# An antibody against the inhibitor I9 domain of Pen ch 18

How does an antibody grip a surface where greasy side chains, charges and bare backbone lie side by side? It must bury the first without stranding the others away from water. That is our problem with the inhibitor I9 domain of Pen ch 18.0101, a subtilisin-like serine protease from Penicillium rubens.

Our target: SYIVVFKKHVDPSSASAHQSWLQEVHTAHTGRMELKKRSLFGFDFEAFMGLKHTFHIAGSLLGYAGHFHEDVIEQIRRHPDVDYIEKDSEVRTM

Our starting Fv: VH: QVQLVQSGAEVKKPGASVKVSCKASGYNFTDGPMNWVRQATGQGLEWMGWINPKSGNTGYAQKFQGRVTMTRNTSISTAYMELSSLRSEDTAVYYCARVLEDDYGNKNVYWGQGTTVTVSS VL: QSVLTQPPSVSAAPGQKVTISCSGSSSNIGDLLVSWYQQLPGTAPKLLIYDDNKRPSGIPDRFSGSKSGTSATLGITGLQTGDEADYYCGTYDYSGGIRFVFGGGTKLTVL

Here is the predicted structure of the unmutated complex.
């Protein structure tokens, strides 16, 4: 699993856009692999591994943790709002 | 005996909203998404989206993003689809539909009886 | 604009065979599994074929599915007047985000 930390002063709209983008990237990569096994509608792609926890102070998103495929992590690493990524044990609340 | 029973026909004016219900029985309501599919008179099937009853998460077709809201009440095993800012083009039969899989991996799709929504001035 | 293209209609005599095509692209039929649905007049659709070629319980083996390249085909043999219906293919598509799409439908007339 991974912990992703935003750069300082990332505003709420940028953080929201990042979360939307993250869900799209994760769903596109992992979802295509799972879609090859299915022909029927109604597959909940958010039920797959992905974003698990977010970290906030005073309502501002500081970062998040989750289980992401290595290719998804590389896209996250390149995102301009990301400060750093840690690959270690799961973080529960803080 | 899986059963999906939908609310009755609706007549609406342009600009109004409609909310269709779908009550499920004969299976565990929270064990997978409920889907909504519509069909205008003389036209084909159009997938609208799904709701996962356990989490409340939804996925909508882009065409309906911003106008559709899917919700559920797990205590009465009922899913809802609300479509706002109605136009005459929204006149259609609206179906709820549910994919189920048995213990051997055999799949089927169960459909509600359909709810006719007519949008006219 | 249907992502999946089907002929608007096909017809055949009782006892004959008919095929219904469904043409897609590499982001759907070419890479993903196809399902087929029957809709009798005035009724909700019914699943006929899933995962390209599997039949749900209660669907006779005179209904079959196959796929080649970016096209899928529903085959119906031993046509009966009760097979007169609209038929739809369906699949996921990931060209612009993950969504489910149906073909435009094919009306089968049994003459």
């Amino acid at each position: 699993s991974y912990i992703v930390v935003f750069k300082k002063h990332v505003d709420p709209s940028s953080a929201s856009a990042h979360q939307s983008w993250l869900q799209e990237v994760h769903t596109a990569h992992t979802g295509r692999m799972e879609l090859k096994k299915r022909s029927l509608f109604g597959f909940d792609f958010e039920a797959f591994m992905g974003l698990k926890h977010t970290f906030h102070i005073a309502g501002s998103l500081l970062g998040y943790a989750g289980h992401f495929h290595e290719d998804v992590i590389e896209q996250i690493r390149r995102h301009p709002d990301v400060d750093y990524i840690e690959k270690d044990s799961e973080v529960r609340t803080m | 005996q899986v059963q999906l029973v939908q609310s009755g026909a609706e007549v609406k004016k342009p600009g109004a909203s409609v909310k269709v219900s779908c009550k499920a029985s004969g299976y565990n309501f929270t064990d997978g998404p409920m889907n909504w599919v519509r069909q205008a008179t003389g036209q084909g099937l159009e997938w609208m989206g799904w709701i996962n009853p356990k989490s409340g998460n939804t996925g909508y077709a882009q065409k309906f993003q911003g106008r559709v809201t899917m919700t559920r009440n797990t205590s009465i095993s009922t899913a809802y689809m609300e479509l706002s800012s109605l136009r005459s083009e929204d006149t259609a039969v609206y179906y709820c539909a549910r994919v189920l899989e048995d213990d051997y991996g055999n799949k089927n799709v169960y459909w509600g009886q359909g709810t006719t929504v007519t949008v006219s001035s | 604009q249907s992502v999946l293209t089907q002929p608007p209609s096909v017809s055949a005599a009782p006892g004959q065979k008919v095929t219904i095509s469904c043409s897609g692209s590499s982001s759907n039929i070419g890479d993903l599994l196809v399902s087929w649905y029957q809709q009798l007049p005035g009724t909700a659709p019914k699943l006929l074929i899933y995962d390209d070629n599997k039949r749900p319980s209660g669907i006779p083996d005179r209904f079959s599915g196959s796929k080649s390249g970016t096209s899928a085909t529903l085959g119906i043999t031993g046509l009966q007047t009760g097979d007169e219906a609209d038929y739809y293919c369906g699949t996921y598509d990931y060209s612009g985000g993950i969504r489910f799409v149906f073909g435009g439908g094919t009306k089968l007339t049994v003459l």

Every structure and binding verdict here is a prediction, untested by experiment. HC and LC mark the antibody's heavy and light chains, each numbered sequentially; unmarked residues are the target's. Each mutant is made from, and compared with, the best design so far, the parent sequence.

## LC CDR3 and its neighbours

We begin with HC Asn57Arg and LC Phe100His. The starting antibody has no reliable placement, so we cannot say what the old residues touch. The pair appears to improve predicted binding slightly, and both are kept. HC Arg57 forms a salt bridge with Asp44 and leans on Glu46, while LC His100 meets Phe41. Either could help settle the complex.

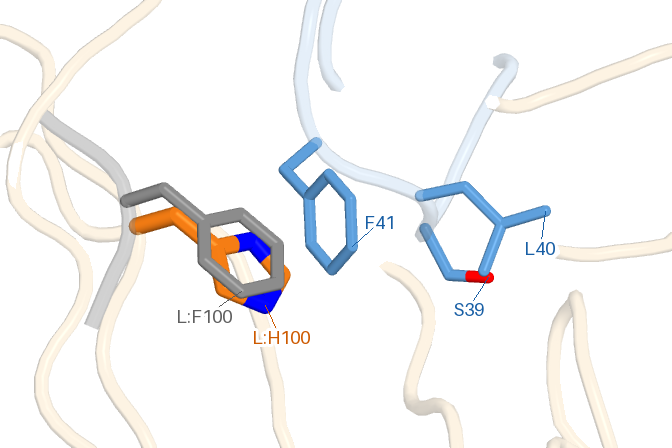
LC Phe100His, old side chain gray and new orange, with target Ser39, Leu40 and Phe41 in blue. In every panel, a dashed line is a polar contact in that particular model; the discussion ignores those that don't recur across predictions.

Now take HC Asn35Phe and LC Tyr92Lys. The asparagine touches Phe41 and hydrogen-bonds to the Gly42 backbone; the tyrosine lies against Leu35, Ser39, Leu40, Phe41 and Phe45 and also bonds to the target loop's backbone. The predicted verdict: binding worsens, so we keep neither. No dependable pose emerges. Plausibly, the lost hydrogen bonds and a charge among hydrophobic groups are both costly.

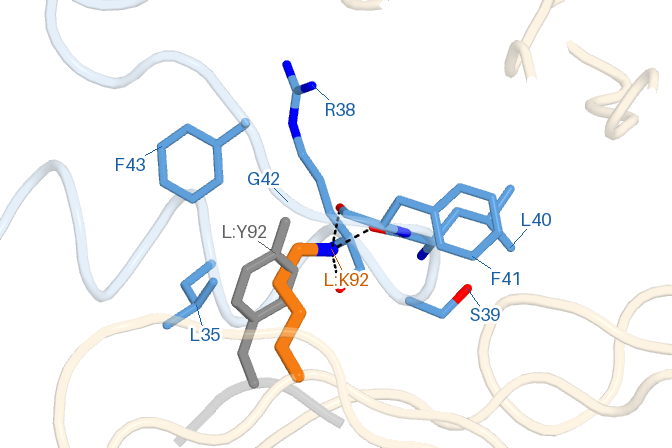
LC Tyr92Lys beside target Leu35 and Arg38 through Phe43.

HC Asn35Trp, HC Ala97Tyr and LC His100Val each replace a residue touching Phe41. This mutant is predicted to underperform the parent sequence and is dropped. It cannot be placed with confidence, perhaps because two large rings crowd the space Phe41 occupies.

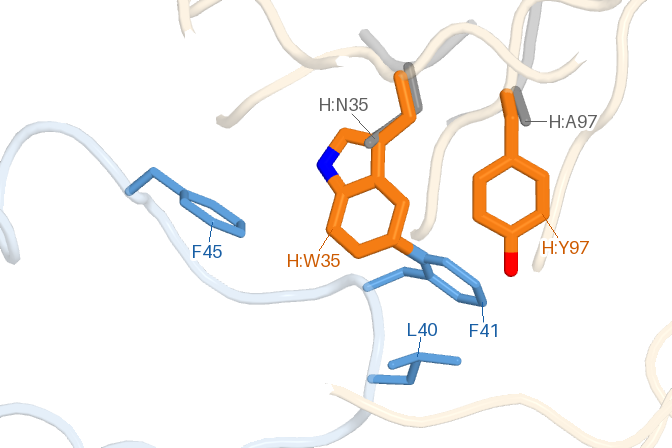
HC Asn35Trp and HC Ala97Tyr near target Leu40, Phe41 and Phe45, with the old binder overlaid on the new pose.

Next, LC Leu32Asn changes a contact with Leu35 and Lys36, and LC Tyr92Trp changes that loop-binding tyrosine. Judged against the parent sequence, they confer diminished predicted binding, and we leave them. The pose is uncertain; asparagine may offer too little hydrophobic surface, or tryptophan too much bulk.

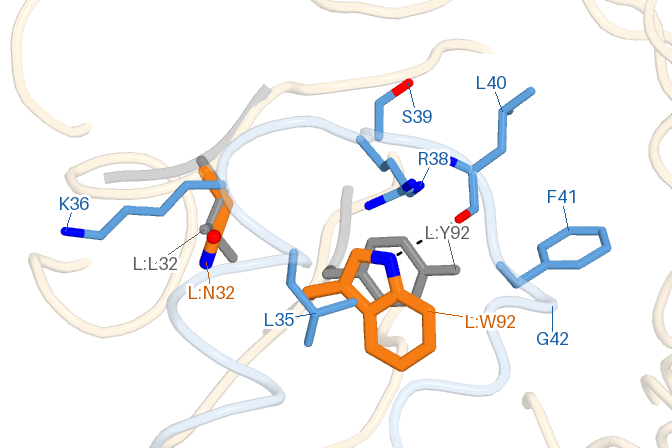
LC Tyr92Trp and LC Leu32Asn with target Leu35, Lys36 and Arg38 through Gly42.

## HC CDR1, HC CDR2 and their light-chain partners

Consider HC Pro33Asn with LC Gly97Thr. The proline rests on Gly42; the glycine has no lasting target contact. Together they appear to improve modelled binding slightly, and join the parent sequence. HC Asn33 hydrogen-bonds to the Gly42 backbone, which may explain the gain, while LC Thr97 finds no steady partner. Meanwhile HC Asn52 loses its bond to Asp44, and HC Arg57 leaves Glu46.

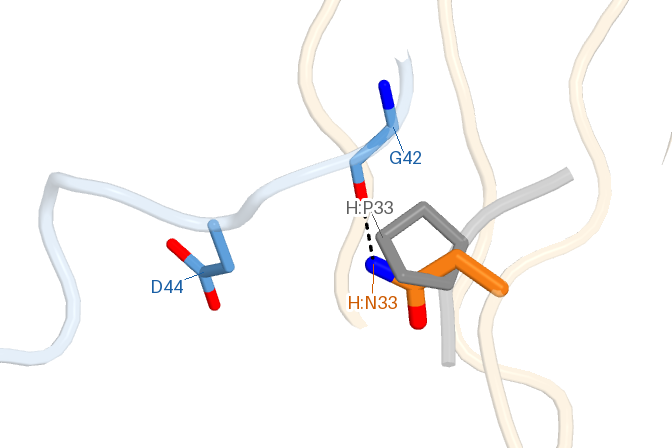
HC Pro33Asn beside target Gly42 and Asp44.

What about HC Asn33Thr, at that same hydrogen bond, with LC Ser35Leu, where serine only grazes Ser39 and Leu40? The computed verdict: worse, so the parent sequence stands. Threonine keeps the bond, leucine packs against both residues, and the two contacts just lost return. But HC Val109 leaves Leu40, LC Tyr37 leaves Phe41, and LC His100 loses a bond to Ser39, suggesting that the loop sits less snugly.

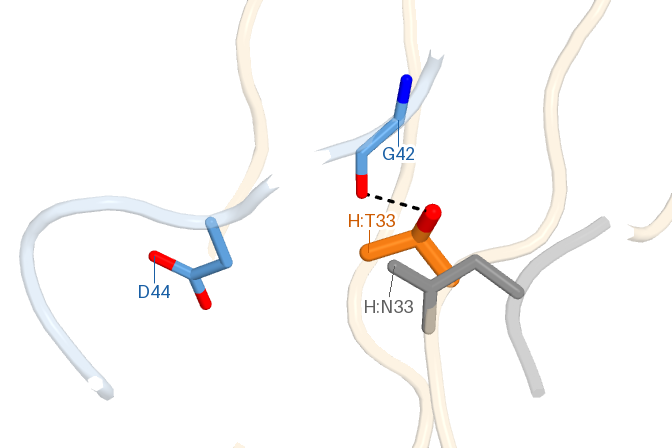
HC Asn33Thr beside target Gly42 and Asp44.

Now we combine HC Asn52Ser, HC Arg57Phe and LC Tyr92Phe. The asparagine has no steady contact, the arginine pairs with Asp44, and the tyrosine bonds to the backbone of Leu40, Gly42 and Phe43. This mutant is predicted to outperform the parent sequence by far, and replaces it.

The pose shifts. HC Phe57 nestles among Gln19, Leu22, Phe45, Leu51, Thr54 and Tyr64, and HC Ser52 bonds to Glu46. LC Phe92 still lies against the loop, without the hydrogen bonds, while HC Asn33 switches to the Phe41 and Phe43 backbone. Burying HC Phe57 is an attractive explanation, but we cannot separate the three substitutions.

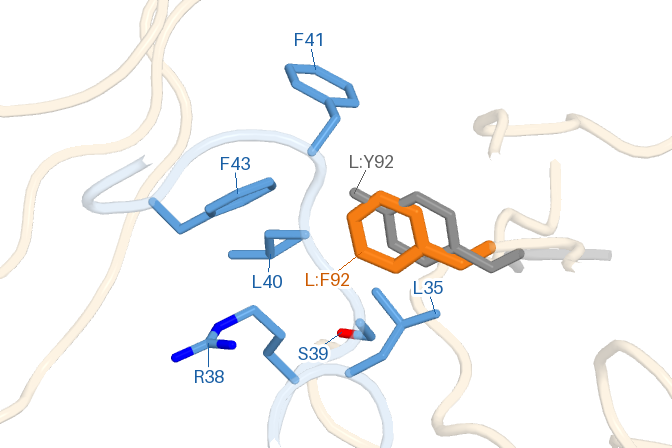
LC Tyr92Phe near target Leu35, Leu40, Phe41 and Phe43, with the old binder overlaid on the new pose.

## The target loop and its flanking helices

We turn to HC Lys54His, LC Leu33Asp and LC Tyr50Thr. The old residues touch Glu46, Lys36 through Ser39, and Leu40, respectively. Against the parent sequence, these confer greatly diminished predicted binding and are discarded. No trustworthy pose remains. Shrinking the cover over the loop may hurt, as may removing a positive charge near Glu46.

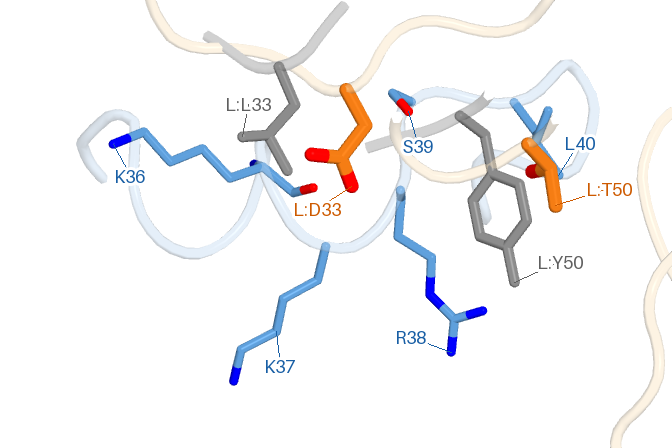
LC Leu33Asp and LC Tyr50Thr along target Lys36 through Leu40.

LC Tyr94Ile and LC His100Tyr alter contacts with Arg32 and Phe41, respectively. They appear to leave predicted binding about the same, so the parent sequence stays. LC Tyr100 keeps Phe41 and bonds to the Ser39 backbone, but LC Ile94 merely brushes Thr27 and Leu35, and nearby light-chain packing thins. Gains and losses may cancel.

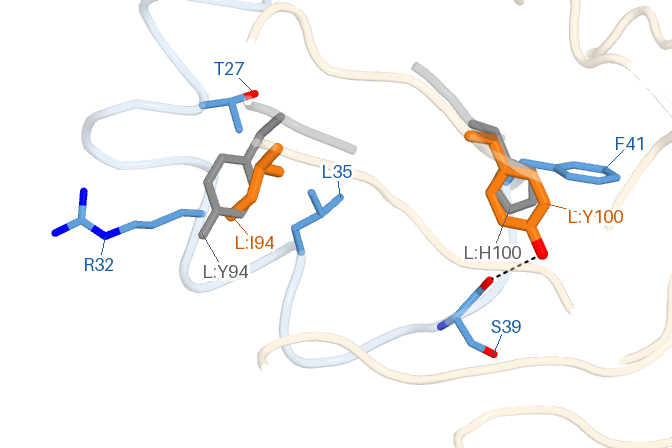
LC His100Tyr and LC Tyr94Ile with target Thr27, Arg32, Leu35, Ser39 and Phe41.

Our next mutant carries HC Phe57Ile, LC Leu32Asn and LC Ile98Leu. The phenylalanine occupies the patch around Leu22, the leucine touches Leu35 and Lys36, and the isoleucine touches Gln23 and Leu35. The predicted verdict: far worse, and nothing is kept. Without a credible pose, we can only suspect the missing ring or LC Asn32, now present in two unsuccessful mutants.

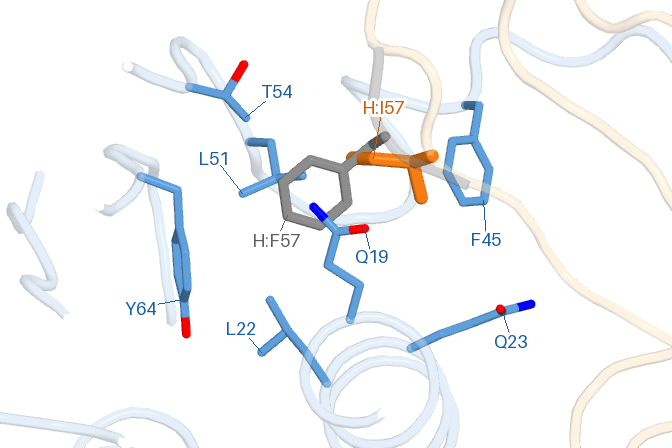
HC Phe57Ile among target Gln19, Leu22, Phe45, Leu51, Thr54 and Tyr64.

Then come HC Asn35Val, HC Lys107Gln and LC Asp31Asn. The asparagine bonds to the Phe41 backbone, the lysine lies on Leu40, and the aspartate pairs with Lys36. This mutant is expected to fall far short of the parent sequence, and we set it aside. Packing at Phe41 and Leu40 survives, but the hydrogen bond and salt bridge vanish, and HC Asn33 loses backbone bonds too. Those polar links probably matter.

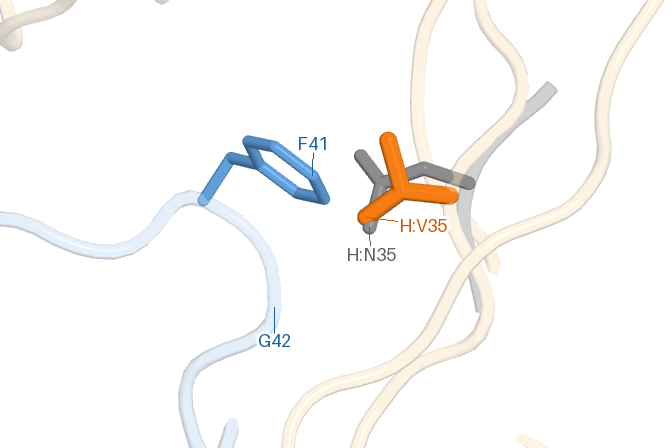
HC Asn35Val beside target Phe41 and Gly42.

Now pair LC Ile98Leu with LC His100Tyr, replacing the isoleucine on Gln23 and Leu35 and the histidine on Phe41. Judged against the parent sequence, they confer improved predicted binding, and both go forward. LC Leu98 reaches Leu35 and Phe48, while LC Tyr100 again touches Phe41 and bonds to Ser39. We have met each before, so their earlier companions may have masked a benefit, or they may work together.

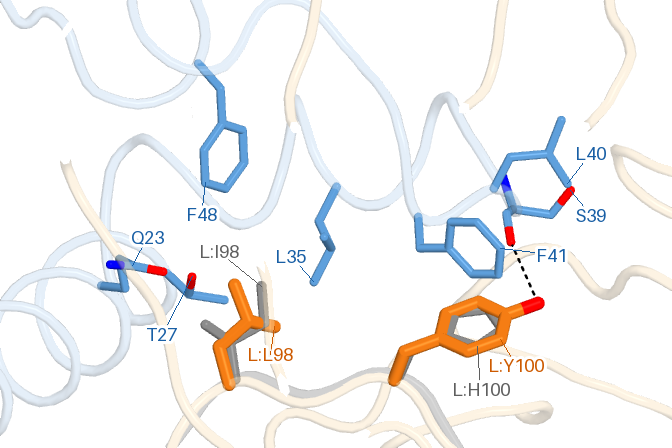
LC Ile98Leu and LC His100Tyr with target Gln23, Leu35, Ser39, Phe41 and Phe48.

Take HC Asn33Lys, HC Thr58Asn and LC Phe92Trp. The asparagine holds the loop backbone, the threonine bonds to Gln19 and Gln23, and the phenylalanine contacts Leu35, Leu40, Phe41 and Phe43. These appear to impair modelled binding severely and are not retained. No convincing pose is found; larger side chains may not fit these close quarters.

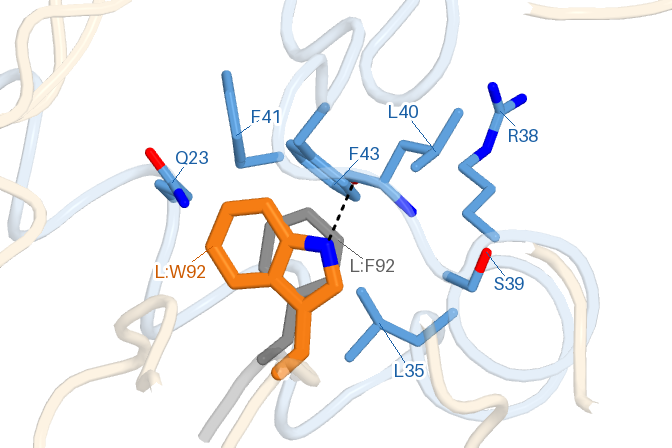
LC Phe92Trp near target Leu35, Leu40, Phe41 and Phe43.

LC Leu32Tyr enlarges the residue against Leu35 and Lys36, and LC Tyr50Trp the one against Leu40. The computed verdict: far worse, so neither stays. Both keep their partners. Elsewhere, HC Ser55 and HC Thr58 lose bonds to Thr54 and Gln19, and HC Phe57 trades Leu22 for Leu61. Added bulk may nudge the antibody, though the contacts hardly explain so large a drop.

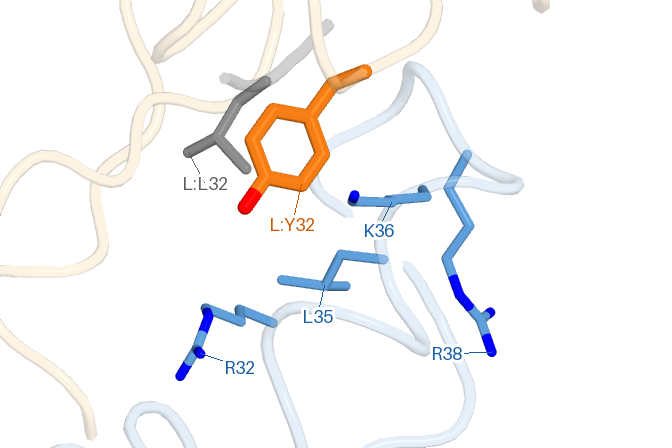
LC Leu32Tyr beside target Arg32, Leu35, Lys36 and Arg38.

## The whole interface

Our best design carries HC Pro33Asn, HC Asn52Ser, HC Asn57Phe, LC Tyr92Phe, LC Gly97Thr, LC Ile98Leu and LC Phe100Tyr. It has a confidently modelled interface and is predicted to bind far better than the start.

Its sequence: VH: QVQLVQSGAEVKKPGASVKVSCKASGYNFTDGNMNWVRQATGQGLEWMGWISPKSGFTGYAQKFQGRVTMTRNTSISTAYMELSSLRSEDTAVYYCARVLEDDYGNKNVYWGQGTTVTVSS VL: QSVLTQPPSVSAAPGQKVTISCSGSSSNIGDLLVSWYQQLPGTAPKLLIYDDNKRPSGIPDRFSGSKSGTSATLGITGLQTGDEADYYCGTFDYSGTLRYVFGGGTKLTVL

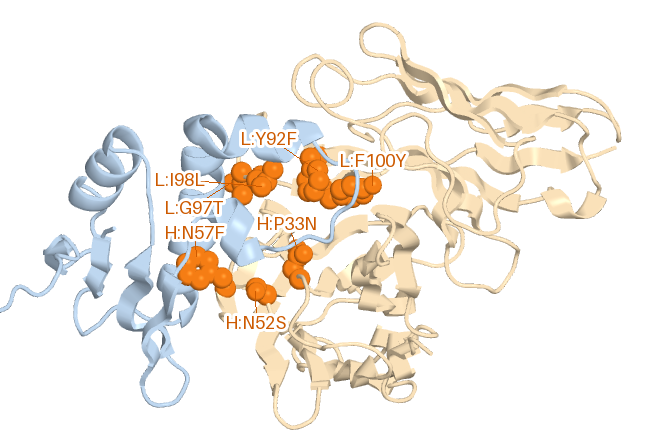
The final complex, target pale blue and binder pale orange, with side chains changed from the start as orange spheres.

So what does this target want? Remembering that substitutions always came in groups, the predictions favor hydrophobic cover for Leu40 and Phe41, supplied by LC Tyr50, LC Phe92, LC Tyr100, HC Val99, HC Val109 and a small HC Ala97. They favor asparagines at HC 33 and 35 to bond to the loop backbone.

On one flank, they favor phenylalanine at HC 57 against the Leu22 and Phe45 patch, with small hydroxyl residues at HC 52, 55 and 58 bonding to Glu46 and Gln19. On the other, they favor leucines at LC 32, 33 and 98 around Leu35 and Lys36, and aspartate at LC 31 for the salt bridge.

They disfavor tryptophan or lysine at LC 92, large rings at HC 35 and 97, and polar or bulkier replacements at LC 32 and 50. Cover the loop, leave it room, and give its backbone partners.